Mutating a minibinder against a DUF4440 protein

The target is a DUF4440 domain-containing protein from Rhabditomorpha. Its site consists mainly of strands bearing hydrophobic and aromatic side chains, bordered by loops and charged groups. The binder, an 80-residue helical miniprotein, meets it chiefly through helices 3 and 4.

Target sequence: MKSSVLLNRGPKHQTRKSILKLQLIRMSLTNQEAQQKLEPFVNDYVEKLNSGDINYMNNFYHKESVMVEQGKSCLYGKEAIVESLRQMMTECGKTTMQISNSQYQGVGDFIHIETDFVFQTEKSGDLKGHYLQIWRKDGDGYTIYHDEYQMI

Starting binder: MERHIRAFREFKEAVKSGEYSDEELFALLQRIMEENGVKEPLEIYKAMSELAGEGLSAGEFDRISRILALYILVEALRRQ

Co-folded model of the target and the binder:
């Protein structure tokens, strides 16, 4: 479908982009503030996953969250995501997640984390990758709103 | 046809046309969502999941995913 509606690219559009950038700067958390706010929840996520309490993992996800394996699949809803974690644990056996090189960014109610990870698995060896998560403020805490990863 | 499916298919066709930059696709996504009454970009992901990425190459899938992730982050400003 070809749209005849053209984007407005005049000076007003460029001024609006500049205003948005200034609002991002003023509304953004520093990376240190973002880390201080989110890291306890990320650490709890890793601890609970490593404990094998897969049913508890529901509590970390927004009801309508997604999990994307880059270029491969998209799961919608926390129930589908947690079932995928359960199936991985069944297939791979006892699994221990470690993360490293985490980088945090925050804007408003959302905090973005990118990090390297390793799953050390009983049956499948070490599975390495990189993930990006967007966590959304939810009451006094945060829940995962978007979860995206790539295996390396 | 459900709104999120219609929005996803319209966005998918724009991506597959090869006519648009990432910036243009971001603006089109906003317009497509508004026209179809889709309030959250996660509803587009829902359509992708339900259709199993129907007709998308891996590159097209990744491009859509990146634009949706960017949209999520930018929406934080609009809610302030």
């Amino acid at each position: 479908m070809k749209s005849s509606v053209l984007l407005n690219r005049g000076p007003k559009h460029q001024t609006r982009k500049s205003i948005l950038k200034l609002q991002l700067i003023r509304m953004s958390l520093t990376n240190q503030e973002a880390q201080q706010k989110l890291e306890p929840f990320v650490n709890d996520y890793v601890e609970k996953l490593n404990s094998g309490d897969i049913n508890y993992m529901n509590n970390f996800y927004h009801k309508e969250s997604v999990m994307v394996e880059q270029g491969k699949s998209c799961l919608y809803g926390k129930e589908a995501i947690v079932e995928s974690l359960r199936q991985m644990m069944t297939e791979c056996g006892k699994t221990t997640m470690q993360i490293s090189n985490s980088q945090y960014q925050g804007v408003g109610d959302f905090i973005h984390i990118e990090t390297d990870f390793v799953f050390q698995t009983e049956k499948s060896g070490d599975l390495k990758g990189h993930y990006l998560q967007i966590w959304r403020k939810d009451g006094d805490g945060y829940t995962i709103y978007h979860d995206e990863y790539q295996m390396i | 046809m459900e709104r999120h499916i219609r929005a996803f298919r319209e966005f998918k066709e724009a991506v597959k046309s090869g006519e648009y930059s990432d910036e243009e696709l971001f603006a089109l996504l906003q317009r497509i969502m508004e026209e179809n009454g889709v309030k959250e970009p996660l509803e587009i992901y829902k359509a992708m999941s339900e259709l199993a990425g129907e007709g998308l190459s891996a590159g097209e899938f990744d491009r859509i995913s990146r634009i949706l992730a960017l949209y999520i982050l930018v929406e934080a400003l609009r809610r302030q």

All structures and binding effects described here are computed predictions, not measurements. Each variant is made from and compared with the incumbent, the best design so far. Residues belong to the binder unless marked as the target's.

1. Q: What does F to A at position 61 do? A: Predicted affinity falls, and the start remains the incumbent. In helix 4, F61 rests against target V68, G71, S73 and C74. The variant cannot be placed reliably, plausibly because a methyl group leaves this patch largely uncovered.

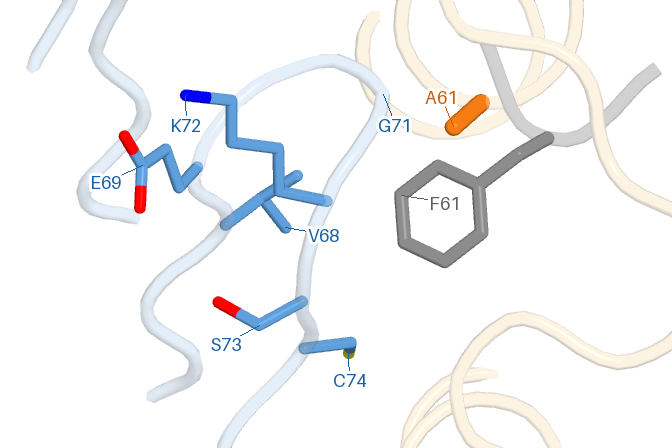
F to A at position 61 beside target V68, G71, S73 and C74, with the old side chain gray, the new orange and target residues blue. Only one of the repeated predictions is pictured each time, with dashes for its possible hydrogen bonds; a bond that most other predictions lack is treated as absent in the text.

2. Q: How do D to T at position 62 and L to A at position 73 fare? A: The pair is inferior by the score and is dropped. In helix 4, D62 meets target Q70 and hydrogen-bonds to the target G71 backbone, while L73 grazes target V107, H112 and I134. Losing that bond may matter, but the new pose is uncertain and neither mutation is isolated.

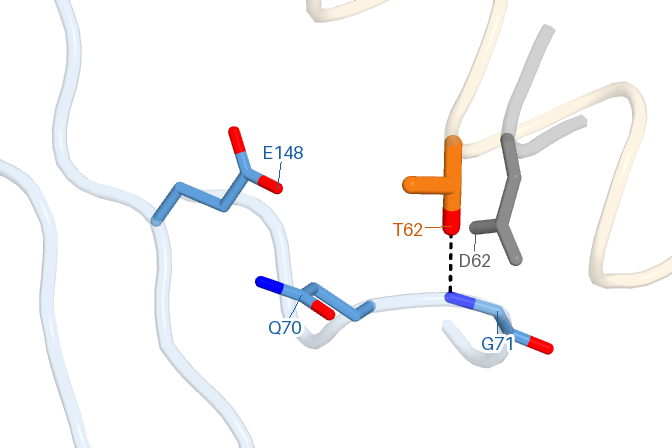
D to T at position 62, with target Q70, G71 and E148.

3. Q: What follows from K to F at position 46? A: It is computed to be unfavorable, so lysine stays. K46, in helix 3, lies against target Y76. A rigid ring may fit there less well than a flexible, charged chain, though no dependable pose confirms this.

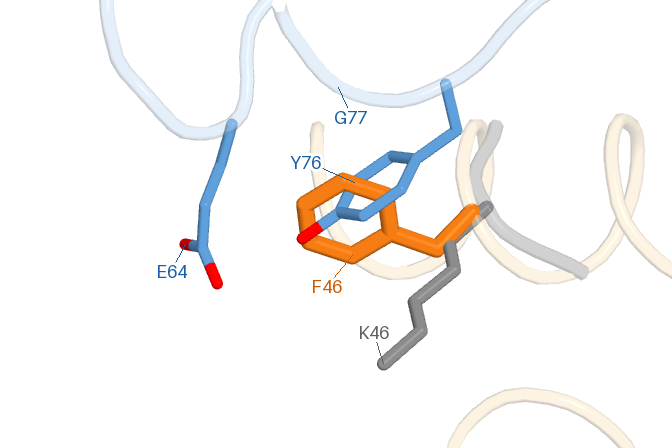
K to F at position 46, overlaid on the earlier pose, near target E64, Y76 and G77.

4. Q: What about L to Y at position 77 with Q to M at position 80? A: They are predicted to be tolerated, but do not displace the incumbent. Near the binder's end, Y77 keeps target V107 and loses target L24 and M27. Residue 80 trades target M27 for target S28, V107 and G108, so gains may offset losses.

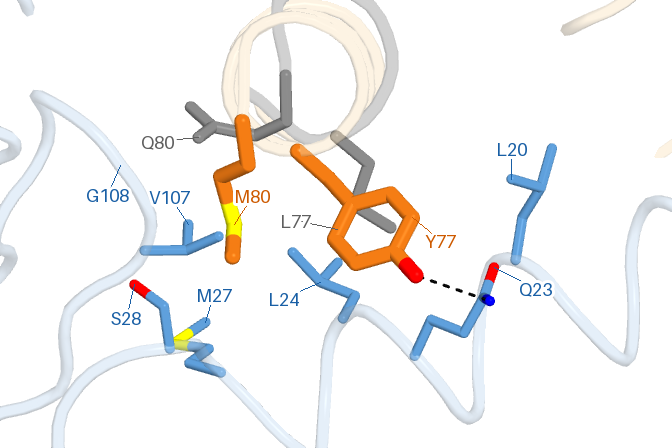
L to Y at position 77 and Q to M at position 80, among target L24, M27, S28 and V107.

5. Q: How do E to R at position 10 and L to S at position 42 compare? A: Predicted affinity rises, and this variant becomes the incumbent. Position 10, in helix 1, has no persistent target contact either way. In helix 3, L42 presses against target E64, V66 and Y145, whereas S42 only brushes these and target Y76. Y45 also loses its hydrogen bond to target H146. Serine may suit this partly polar edge, but the contacts do not explain the gain or assign it to either mutation.

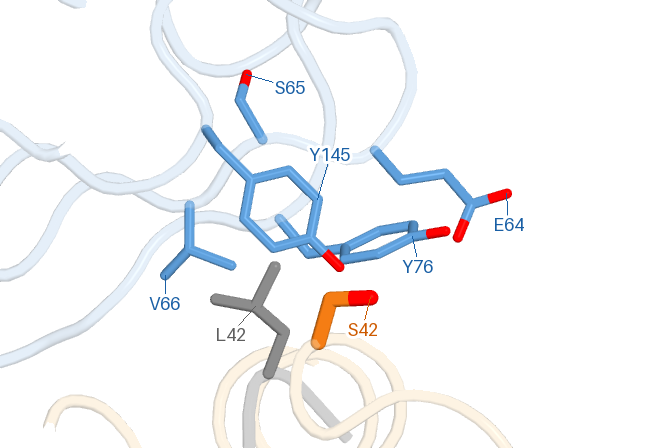
L to S at position 42, facing target E64, V66, Y76 and Y145.

6. Q: What happens with F to T at position 61 and L to F at position 73? A: The pair is predicted to be damaging and is discarded. Beforehand, F61 covers target V68 and G71 through C74, and L73 meets target I134. Afterward the placement is unclear; variant 1 suggests that losing the F61 ring contributes.

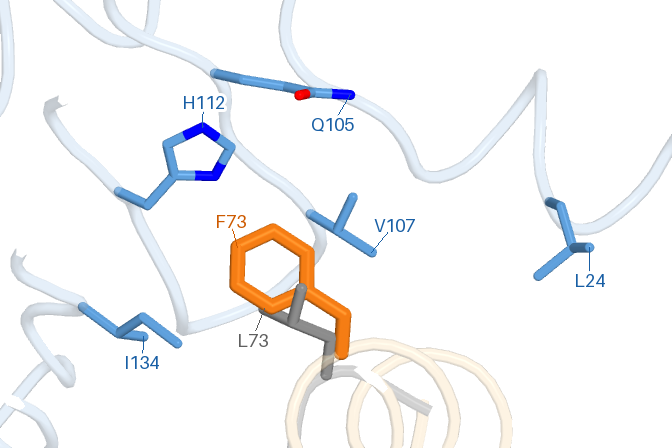
L to F at position 73, near target V107, H112 and I134.

7. Q: And F to Q at position 61 with L to Y at position 77? A: Predicted affinity falls, and the incumbent stands. L77 contacts target L24, M27 and V107, but the variant yields no trustworthy pose. Because Y77 is tolerated in variant 4, polar glutamine on the F61 patch is the likelier cause.

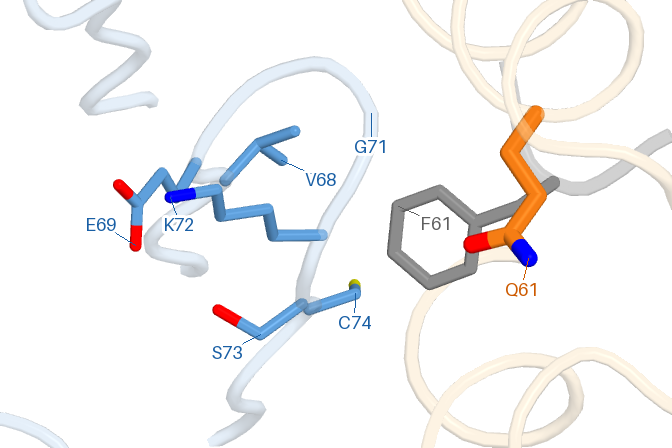
F to Q at position 61, beside target V68, G71 and C74.

8. Q: What does E to D at position 24 change? A: Predicted affinity holds about level, and E24 is retained. In helix 2, E24 has no lasting target contact. The shorter D24 skims target R9, and L77 gains target Q23, apparently to little effect.

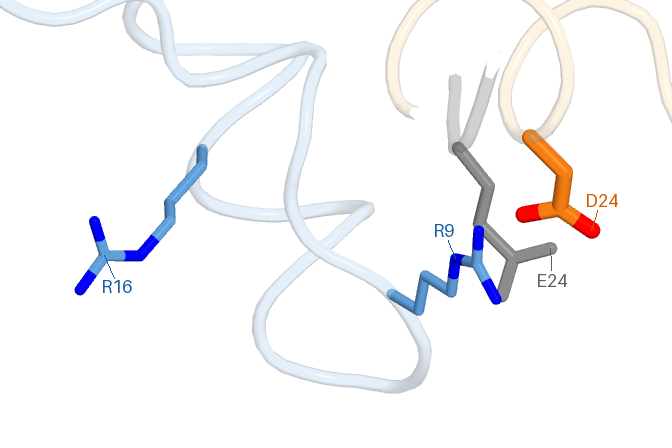
E to D at position 24, with target R9 and R16.

9. Q: How do A to L at position 27 and I to A at position 72 fare? A: They are computed to be unfavorable and are dropped. A27, in helix 2, makes no regular target contact, while I72, in helix 4, nestles against target F110, I134 and Y145. Alanine probably underfills that hydrophobic cluster, although the pose is unresolved and L27 may contribute.

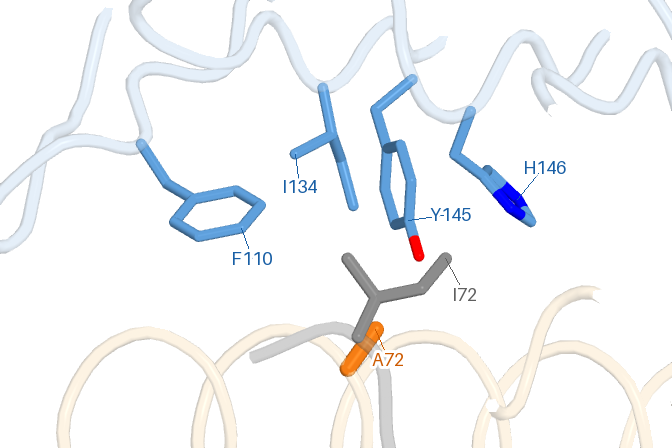
I to A at position 72, against target F110, I134 and Y145.

10. Q: What does F to A at position 61 do in the present incumbent? A: Predicted affinity falls steeply, so F61 stays. Its ring spans target V68 and G71 through C74, and no credible pose emerges without it. This single mutation again points to a need for broad nonpolar contact.

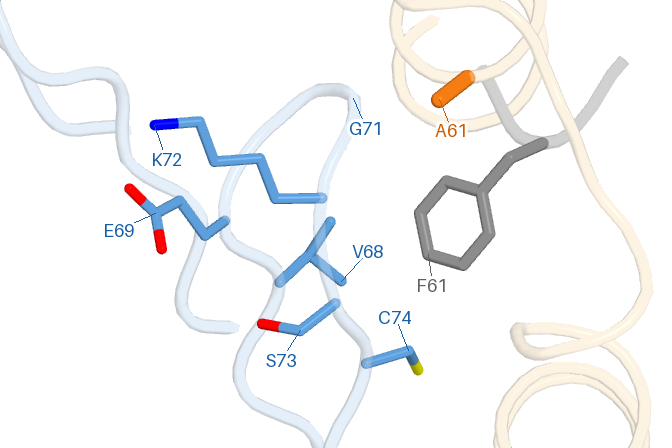
F to A at position 61, with target V68 and G71 through C74.

11. Q: What follows from Y to F at position 45? A: It is predicted to be advantageous and is carried forward. This helix 3 ring keeps target V66, V68 and H146 while losing target C74, and D62 loses target Q70. With its hydrogen bond already gone in variant 5, the tyrosine hydroxyl may be costly to bury beside valines.

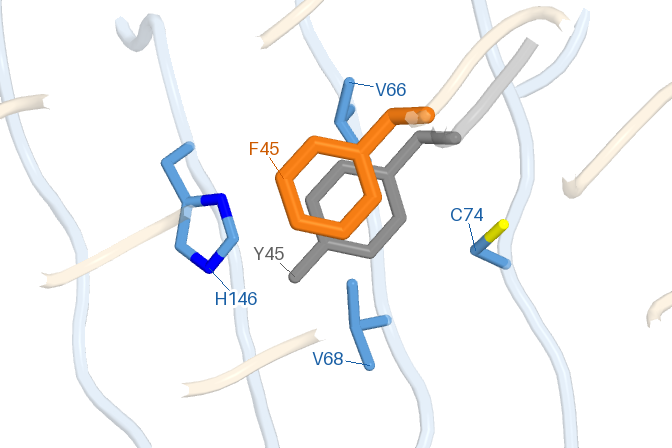
Y to F at position 45, among target V66, V68, C74 and H146.

12. Q: What about F to I at position 61 with L to F at position 73? A: The variant is far inferior by the score and is rejected. I61 merely grazes target K72, the binder shifts, and F45 loses target V68. F73 adds target F110 and H112, D62 regains target Q70, and S65 hydrogen-bonds to target E148. These additions apparently cannot make up for the vacated F61 patch.

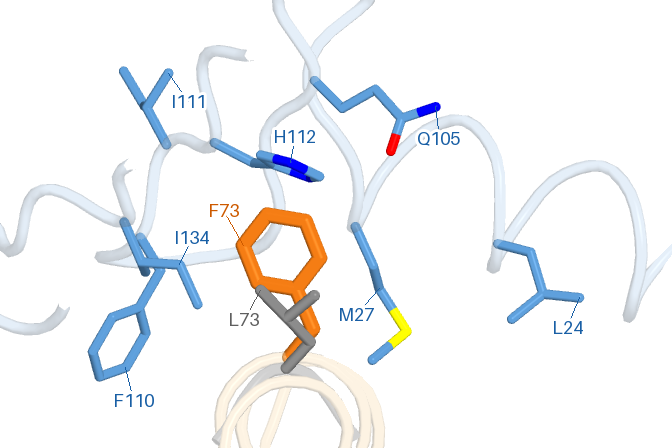
L to F at position 73, beside target F110, H112 and I134.

13. Q: How do S to Q at position 21 and D to Y at position 22 compare? A: They are computed to be roughly neutral and are not kept. Loop position 21 lacks a stable target contact in either form. In helix 2, Y22 gives up the D22 salt bridge to target R16, suggesting that this pairing contributes little.

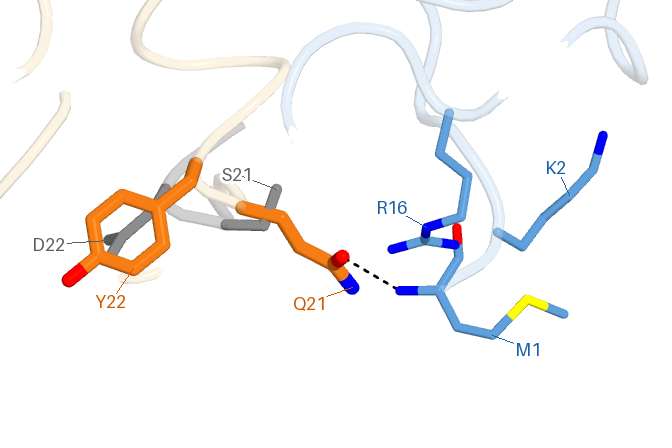
S to Q at position 21 and D to Y at position 22, with the old binder overlaid on the new pose and target M1, K2 and R16 drawn.

14. Q: What happens with K to L at position 46 and L to K at position 73? A: Predicted affinity falls sharply, leaving the incumbent in place. K46 leans on target Y76 and L73 on target I134; their replacements cannot be located with confidence. Burying a charge beside isoleucine could be expensive, and variant 3 suggests that losing K46 also matters.

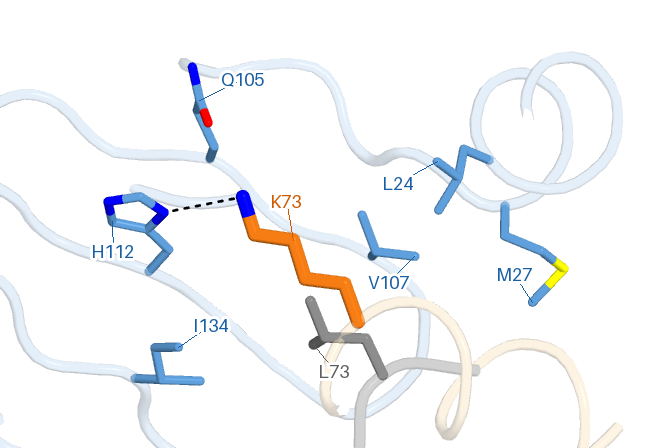
L to K at position 73, near target V107, H112 and I134.

15. Q: And F to I at position 61 with I to F at position 72? A: The swap is predicted to be strongly damaging and is discarded. No reliable pose results. Branched isoleucine may fail to cover the patch around target V68, while phenylalanine may crowd target F110, I134 and Y145.

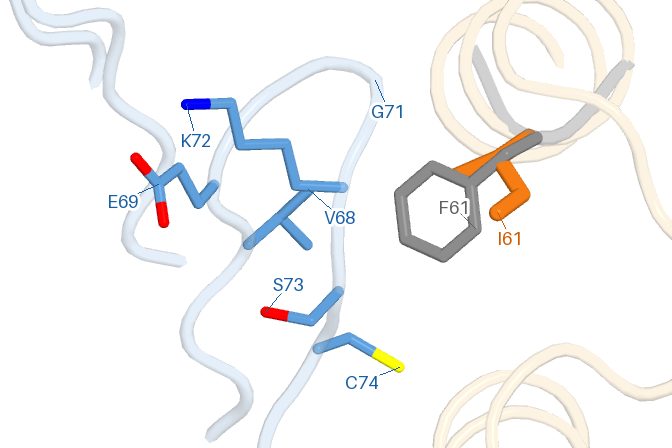
F to I at position 61, overlaid on the earlier pose, beside target V68, K72 and C74.

16. Q: What do A to Q at position 58 and A to W at position 69 do? A: They are computed to be highly unfavorable, so both helix 4 alanines stay. Residue 58 still touches target G71. Residue 69 exchanges target H146 for target H112, L132 and I134, and E40 loses its hydrogen bond to target Y145. Tryptophan's bulk may disturb the fit, though Q58 could share responsibility.

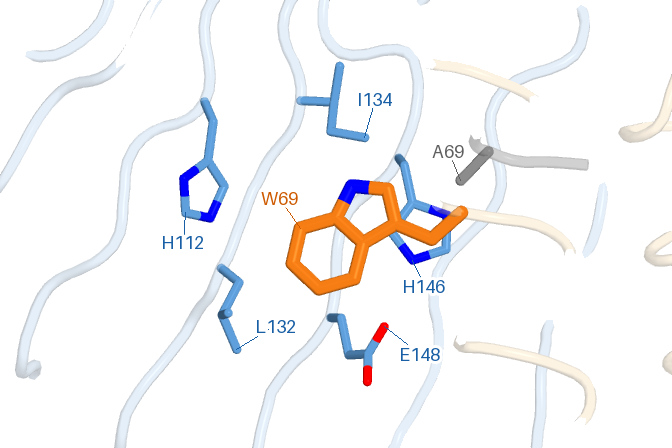
A to W at position 69, among target H112, L132, I134 and H146.

17. Q: How do F to L at position 26 and L to A at position 77 fare? A: The variant is far superior by the score and becomes the incumbent. In helix 2, L26 brushes target L24, where F26 has no consistent contact. L77 sits against target M27 and V107, whereas A77 lightly meets target I25, R26 and V107. The binder shifts, forming salt bridges from D22 to target K21 and from E40 to target R136. Smaller side chains may permit this reseating, but neither mutation can be credited alone.

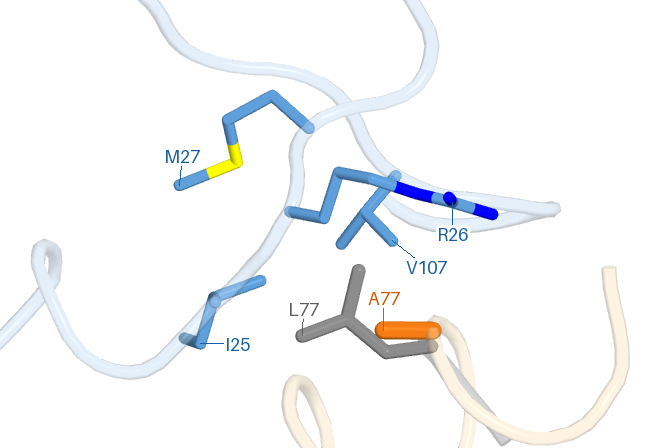
L to A at position 77, with target I25, R26, M27 and V107.

Variant 17 is the overall best, with predicted affinity far above the start. It carries the new residues R10, L26, S42, F45 and A77.

Final binder: MERHIRAFRRFKEAVKSGEYSDEELLALLQRIMEENGVKEPSEIFKAMSELAGEGLSAGEFDRISRILALYILVEAARRQ

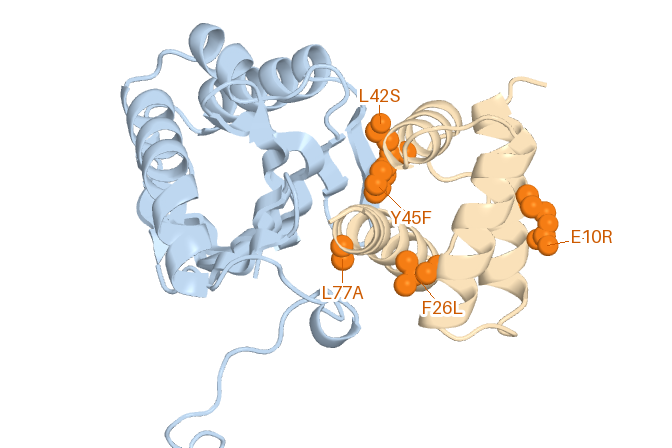
The final complex, with the target pale blue, the binder pale orange and side chains that differ from the start as orange spheres.

The predictions favor an aromatic center: F61 over target V68 and G71 through C74, and F45 against target V66, V68 and H146. Aliphatic I72 and L73 extend this surface around target I134, and K46 lies along target Y76. In the final model, S49 and D62 hydrogen-bond to the target backbone, S42 to target Y145 and S65 to target E148, while acidic D22 and E40 pair with basic target residues.

Small side chains at positions 42, 58, 69 and 77, and leucine at 26, also appear in the favored design, though the evidence comes from paired mutations. The predictions argue most clearly against replacing F61 or placing phenylalanine at 46. More tentatively, they discourage replacing D62, adding bulk at 69, resizing I72 or introducing charge at 73.